# Designing a nanobody against a Chloroflexota phosphoesterase

The target was a phosphoesterase from Chloroflexota, with this sequence: MSEFVPLPEGLSTVRRLGVVADTHIPDRVRGLHPDLLPGLSAAKVETILHVGDICSMAVIKELEQVAPVVAVRGNRDWAFAGALPWARSFTAGGIRIAMQHGMGNFWHYWFDKLKYATVGYHFARYKRLLLHSMPGHDVMVFGHTHHAVNLVEDGILFFNPGSAAVTPATWPAPSFGVLTLDGLGGVTGEIISMRRIPFQAGNWVIE

The starting nanobody, numbered sequentially along its chain, was: QVQLQESGGGLVQPGGSLRLSCAASGTSIDIFKNGWYRQAPGKERELVASIKSSGDTKYAESVEGRFTISRDNVKNTLYLQMNSLKPEDTAMYYCRDMFGPSWGQGTQVTVSS

Predicted starting complex, target first:
Amino acid sequence: MSEFVPLPEGLSTVRRLGVVADTHIPDRVRGLHPDLLPGLSAAKVETILHVGDICSMAVIKELEQVAPVVAVRGNRDWAFAGALPWARSFTAGGIRIAMQHGMGNFWHYWFDKLKYATVGYHFARYKRLLLHSMPGHDVMVFGHTHHAVNLVEDGILFFNPGSAAVTPATWPAPSFGVLTLDGLGGVTGEIISMRRIPFQAGNWVIE
Amino acid sequence: QVQLQESGGGLVQPGGSLRLSCAASGTSIDIFKNGWYRQAPGKERELVASIKSSGDTKYAESVEGRFTISRDNVKNTLYLQMNSLKPEDTAMYYCRDMFGPSWGQGTQVTVSS
């Protein structure tokens, strides 16, 4: 059975998809990073993909100020049970895209191997397992790890936008992603870093 | 990051043959989905042929049966064998990596009597 649902057609040949993960509202912060909505708007995204750990429907409503949102649930999204799927497969401009939170045993194993990238042959075996379970996709969009990934392996673009929420000072800055579809069968990803803004009493402190 | 160099174009009579080459550096050709595109004067760039990492190929209807895409993983090179060439095949031919913004410089193919 075909599980690919086309996104609405854009008005231009070049299409941009915003990618956001791990907003964690109100779990960790009470509002969106102040650079997120302006950044997505400046990137001229036509659709926003939220790949899980949303934590509140208010997040979706805020993102919808910029563009329609397509979301999957993460492990902290209990309030969305029945409303959001764990995974989605869709097409845009002939590009087959999978979205998944990445919290399953299979994705946890894969992320652990990426984190400890000193084990070369294990990654090759792990990648083969991923290809077997997820055949026919050009792009794999995921979240959960709070670390950005923009990597092409085995004919698939693996794309994690990083965390849009507060991150420890020893981790990468907060970020979001943009996938650009050129209308000629090409797709590229970009990770856009946001400011590390101080955080007080659940709120971002703007200088 | 990815560098692509097309070659093998030229002037040929109708019914003739040419073999285009695309040498790639900075990426392995056998891992990525790649394709040949062409752009005739005054027209938009179009896909001519593509090959997946699995080896599966696709062709535009206008070239099916006449053109063959292939690759050589040792030389890191993508090929397009063009047989039974027609004046309508006159165009600048480009190779492309699906996951990069990079295009090659292009190689001109001209089919005229």

All structures and binding effects described here were computed, and none was measured.

## CDR3 and the target's strands

The first variant combined M98A, G100S and P101N in the binder's CDR3, and it came out behind the baseline, the starting design, in the prediction. Binder M98 had packed against target I95 and D138 and formed a backbone hydrogen bond with target V187, while the other two residues only grazed target T188. Alanine can keep a backbone bond but offers little packing surface. No reliable binding pose emerged, so this explanation remained an inference.

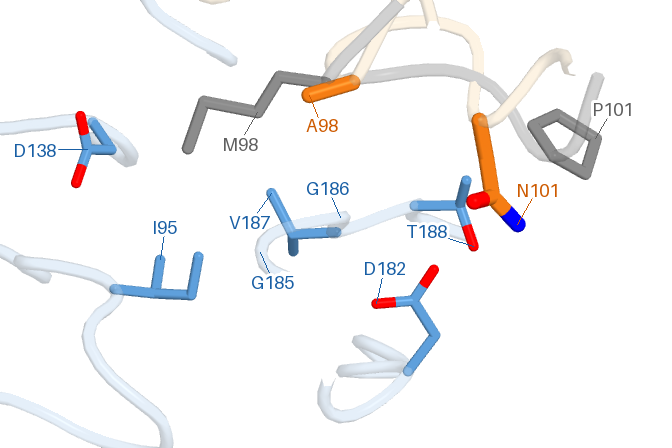
M98A and P101N overlaid on the baseline pose near target I95, D138 and T188, with old side chains gray, new ones orange and target residues blue. Dashes in these pictures mark polar contacts in a single prediction; the discussion ignores those that don't recur across predictions.

With M98I, F99L and G100T, predicted binding was reduced. Binder F99 had rested on a largely hydrophobic patch formed by target V152, G155, I156, L157 and V187. Leucine and isoleucine preserved the nonpolar character, but perhaps not the shape needed to cover this surface. The variant's placement was too uncertain to tell.

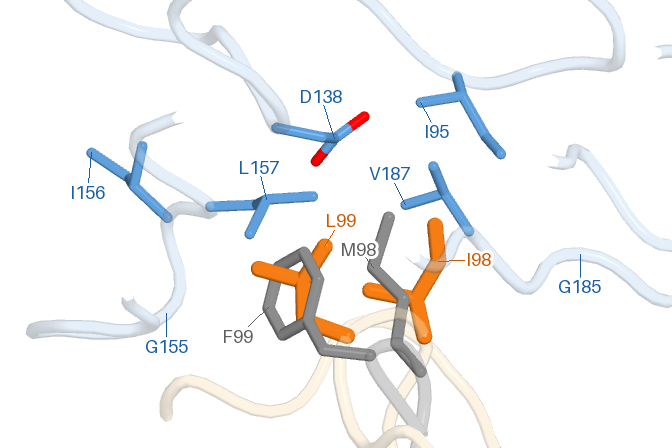
F99L and M98I beside target I95, I156, L157 and V187.

The replacements F32Y, R96F and F99Y were together predicted to be damaging. Both tyrosines added a hydroxyl to rings that had touched target V152, one in CDR1 and one in CDR3. R96F removed the charge behind the binder's salt bridge to target D182. Without a dependable pose, these effects could not be separated.

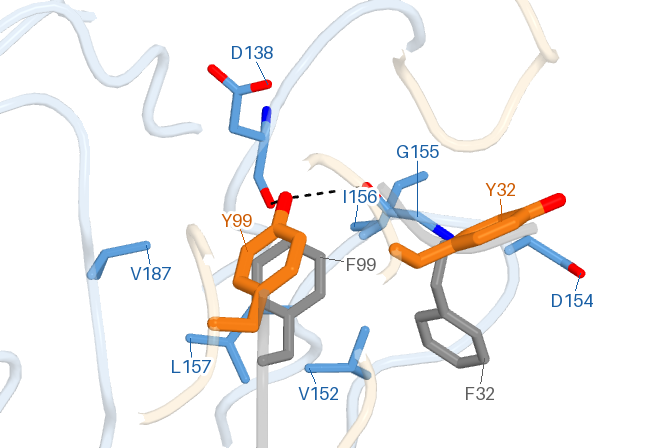
F99Y and F32Y near target V152, G155 and L157.

The modelled interface deteriorated with F99Q and G100L, and no convincing complex formed. Glutamine substituted a polar amide for the binder's ring on the hydrophobic patch, and burying an amide is costly unless it finds hydrogen-bond partners. Leucine also restricted the loop where glycine had allowed flexibility.

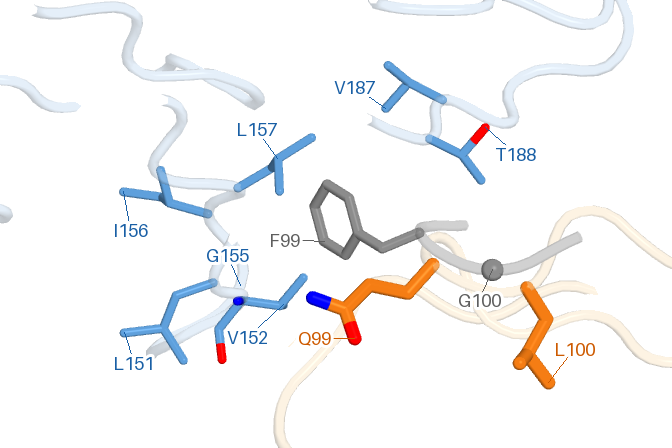
F99Q and G100L overlaid on the baseline pose near target V152, L157 and T188.

## The aspartates and the hydrophobic patch

Next came K33N, R96M and G100I, which left the design behind in the prediction. Binder K33 had formed a salt bridge with target D138, and binder R96 another with target D182. Neutral side chains could supply neither, a plausible reason why the variant found no well-defined position on the target.

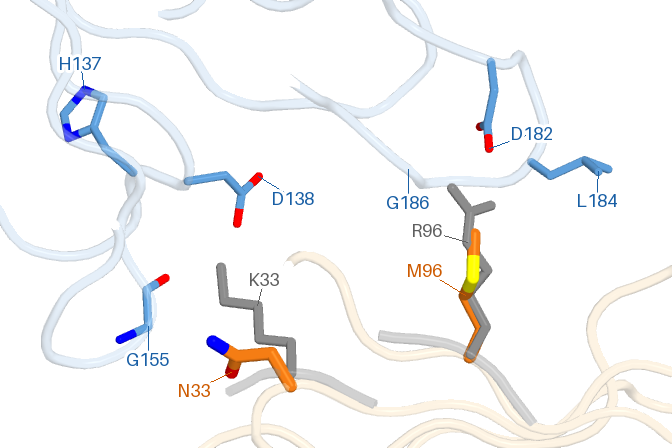
K33N and R96M overlaid on the baseline pose near target D138 and D182.

A variant carrying K33H, R96H and F99V had reduced predicted binding and an uncertain pose. Histidine is shorter than lysine or arginine and mostly uncharged at neutral pH, making it an unlikely substitute opposite the target's aspartates. Valine also offered the hydrophobic patch much less surface than phenylalanine.

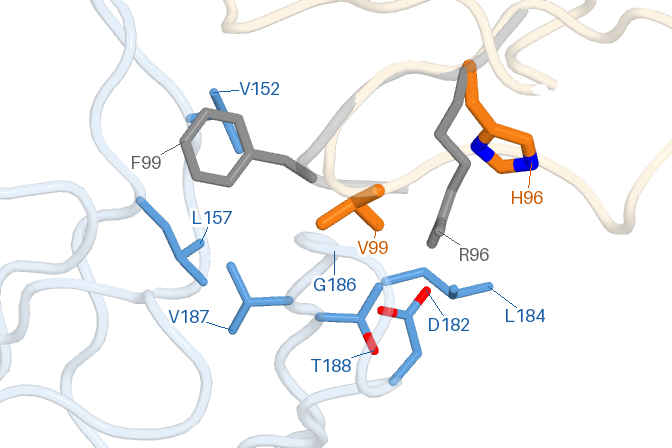
F99V and R96H overlaid on the baseline pose near target V152, L157 and D182.

When F32I, F99V and G100Y were combined, the modelled interface deteriorated. The binder kept its charged residues but lost both rings that had packed on target V152. A new ring at position 100 evidently did not compensate, although the model placed the variant too unreliably to show why.

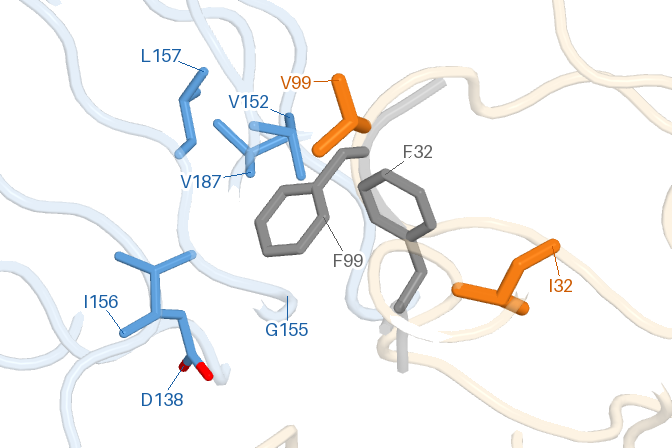
F99V and F32I beside target V152, L157 and V187.

I31V, R96I and F99L proved damaging in the prediction. Binder I31, in CDR1, had packed on target D154 and made a backbone hydrogen bond with target G155. Valine was a modest trim, whereas the other replacements removed a charge and a ring. Those seemed the likelier causes, but there was no trustworthy pose to check.

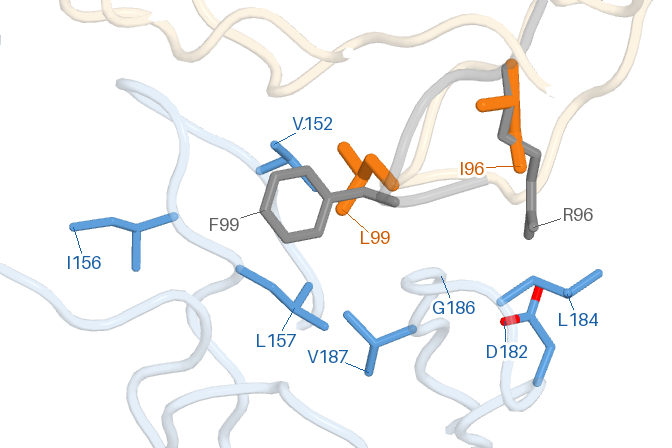
F99L and R96I overlaid on the baseline pose near target L157, D182 and V187.

The pair R96H and F99Y also came out behind in the prediction, with its binding mode unresolved. Even these fairly conservative replacements could have weakened the attraction to target D182 and brought a hydroxyl onto a nonpolar surface. Either or both might have been responsible.

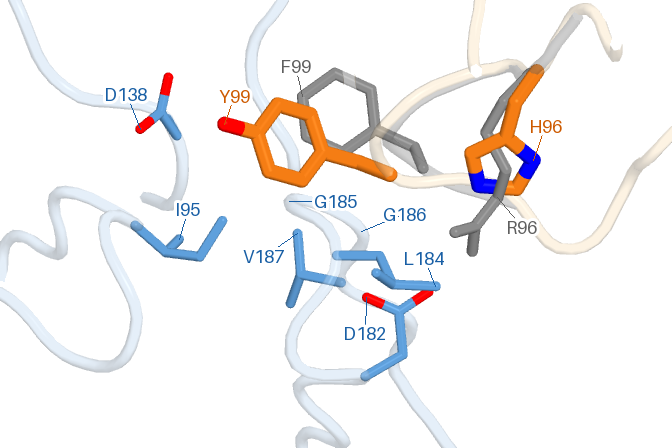
F99Y and R96H overlaid on the baseline pose near target D182 and V187.

For I31L, R96Y and P101R, predicted binding was reduced. Tyrosine could not reproduce the binder's salt bridge to target D182. Arginine at position 101, where proline had brushed target T188, restored the loop's net charge but not necessarily the geometry of an ion pair. No credible docking arrangement was obtained.

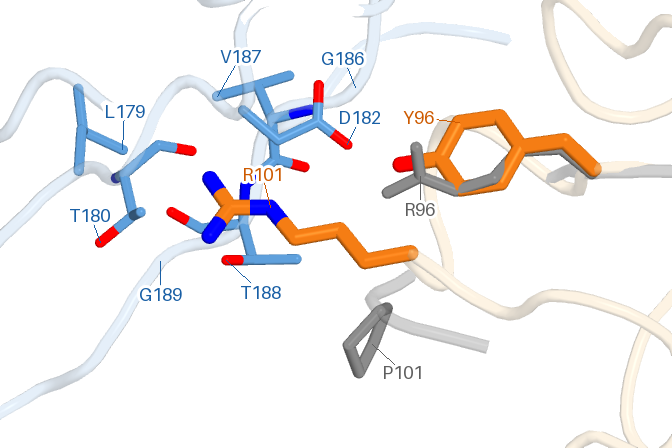
P101R and R96Y overlaid on the baseline pose near target D182 and T188.

## CDR1, CDR2 and the edge of the site

The modelled interface deteriorated under F32W, M98Y and F99S. Two binder side chains became bulkier, while the ring covering the target's hydrophobic patch shrank to a small polar group. Aromatic surface at neighbouring positions apparently could not stand in for it. The pose was again indeterminate, and the starting design remained the baseline.

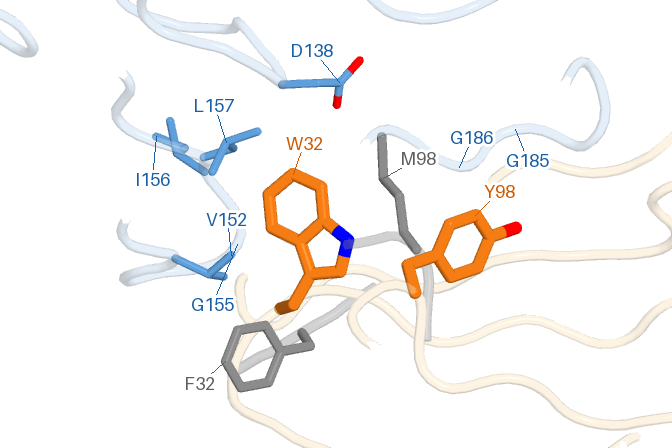
M98Y and F32W near target D138, V152 and G185.

With I31N and K52R, predicted binding was greatly improved. Binder N31 kept the backbone hydrogen bond to target G155, though the packing on target D154 dropped away. In CDR2, binder K52 had made no consistent contact, but R52 formed a salt bridge with target D138.

Arginine's longer reach and broad charged group probably helped, despite lying close to the target's own positively charged R96. Asparagine may also have suited the acidic surroundings better than isoleucine. Neither replacement was tested alone, and both were carried into the new baseline.

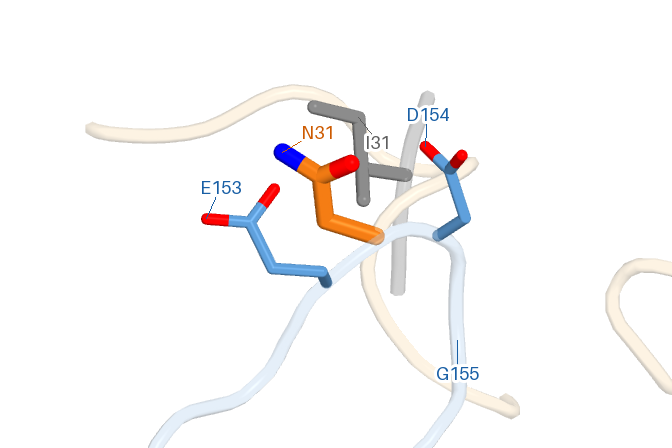
I31N beside target E153, D154 and G155.

Adding N34L, S53A and D56E was predicted to be advantageous. Binder D56 had lacked a stable partner, whereas E56, one methylene longer, formed a salt bridge with target R96. This may also have eased the repulsion between that arginine and binder R52. Binder A53 gave up the serine's hydrogen bond to the backbone of target D154, and position 34 made no lasting contact before or after.

Meanwhile, binder F32 regained packing on target V152, and binder M98 exchanged contact with target D138 for target G185. The new salt bridge was the most apparent explanation, though an unproven one. All three replacements joined the baseline.

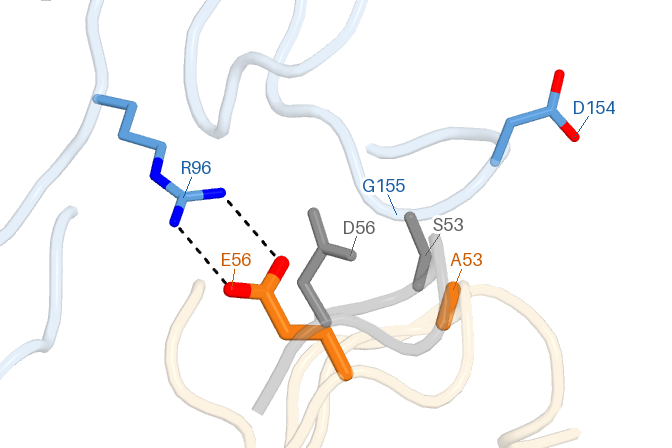
S53A and D56E with target R96, D154 and G155.

The modelled interface improved with D30S, F32Y and P101T. Binder Y32 packed on target G155 as well as V152, and binder T101 settled against target T188, which proline had only skimmed. Position 30 had no persistent contact either way, although removing a negative charge might have helped on this acidic face.

Binder K33 and R52 both gained hydrogen bonds to the backbone of target G94, and binder M98 moved from target G185 back onto I95. The K33 salt bridge and the N31 backbone bond were lost, so the gain appeared to involve a broader readjustment. This variant became the baseline. Its F32Y had appeared earlier with R96F and F99Y, a reminder that a losing combination says little about each member.

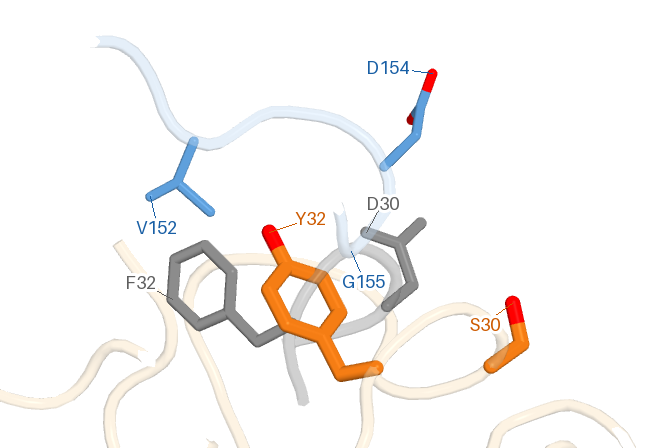
F32Y and D30S near target V152, D154 and G155.

Y32N, F99S and T101Y together came out far behind in the prediction. Binder N32 hardly reached target G155. Binder S99 packed on that glycine and hydrogen-bonded to its backbone, but left the rest of the hydrophobic patch. Binder Y101 spread over target V152, V187 and T188 and bonded to the V187 backbone.

The pose shifted, costing binder M98 its packing on target I95 and D138, and binder R52 its bond to target G94. The new contacts apparently could not make up for the two lost rings, and the baseline was kept.

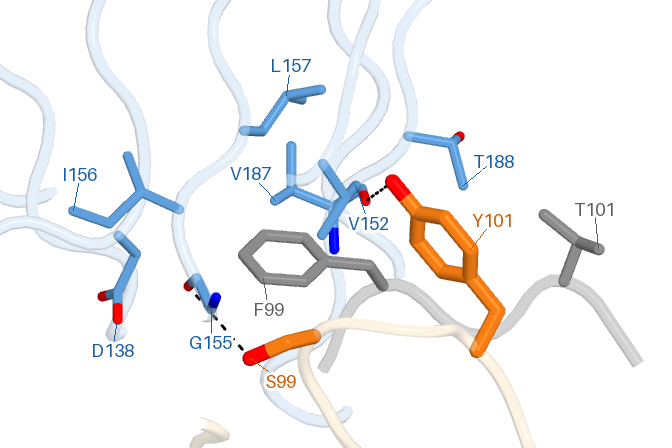
F99S and T101Y among target V152, G155, V187 and T188.

## The complete interface

The best design carried D30S, I31N, F32Y, N34L, K52R, S53A, D56E and P101T. It came out far ahead of the start in the prediction, with a confidently modelled interface.

Its sequence was: QVQLQESGGGLVQPGGSLRLSCAASGTSISNYKLGWYRQAPGKERELVASIRASGETKYAESVEGRFTISRDNVKNTLYLQMNSLKPEDTAMYYCRDMFGTSWGQGTQVTVSS

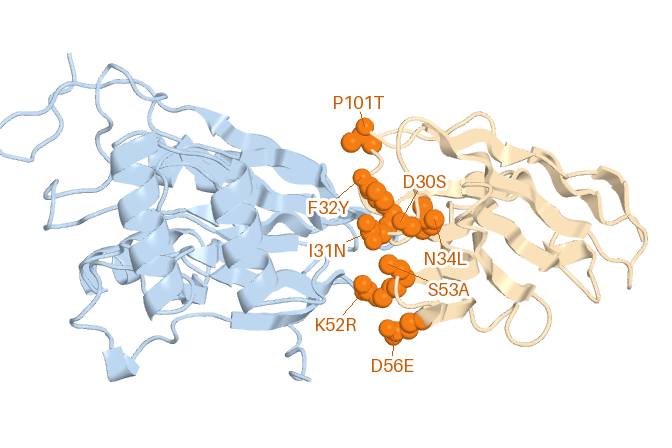
The final complex, with the target pale blue, the binder pale orange and side chains that differ from the start as orange spheres.

The predictions favored a CDR3 core with arginine at binder position 96 facing target D182, methionine at 98 on target I95 and D138, and phenylalanine at 99 across the patch around target V152, L157 and V187. Every variant that altered this core fell behind, although each carried several replacements. The binder's framework residues Y37 and W103, never varied, packed on target L184.

Around the core, the predictions favored side chains with enough reach to pair with the target's charges: binder R52 for target D138 and binder E56 for target R96. The favored design also had an aromatic residue at binder position 32 on target V152 and G155, asparagine at 31 against target D154, lysine at 33 bonding to target G94, and a compact threonine at 101 on target T188. The predictions argued against removing the charge at binder position 96, reshaping M98, or making F99 smaller or more polar, even when bulk was added nearby.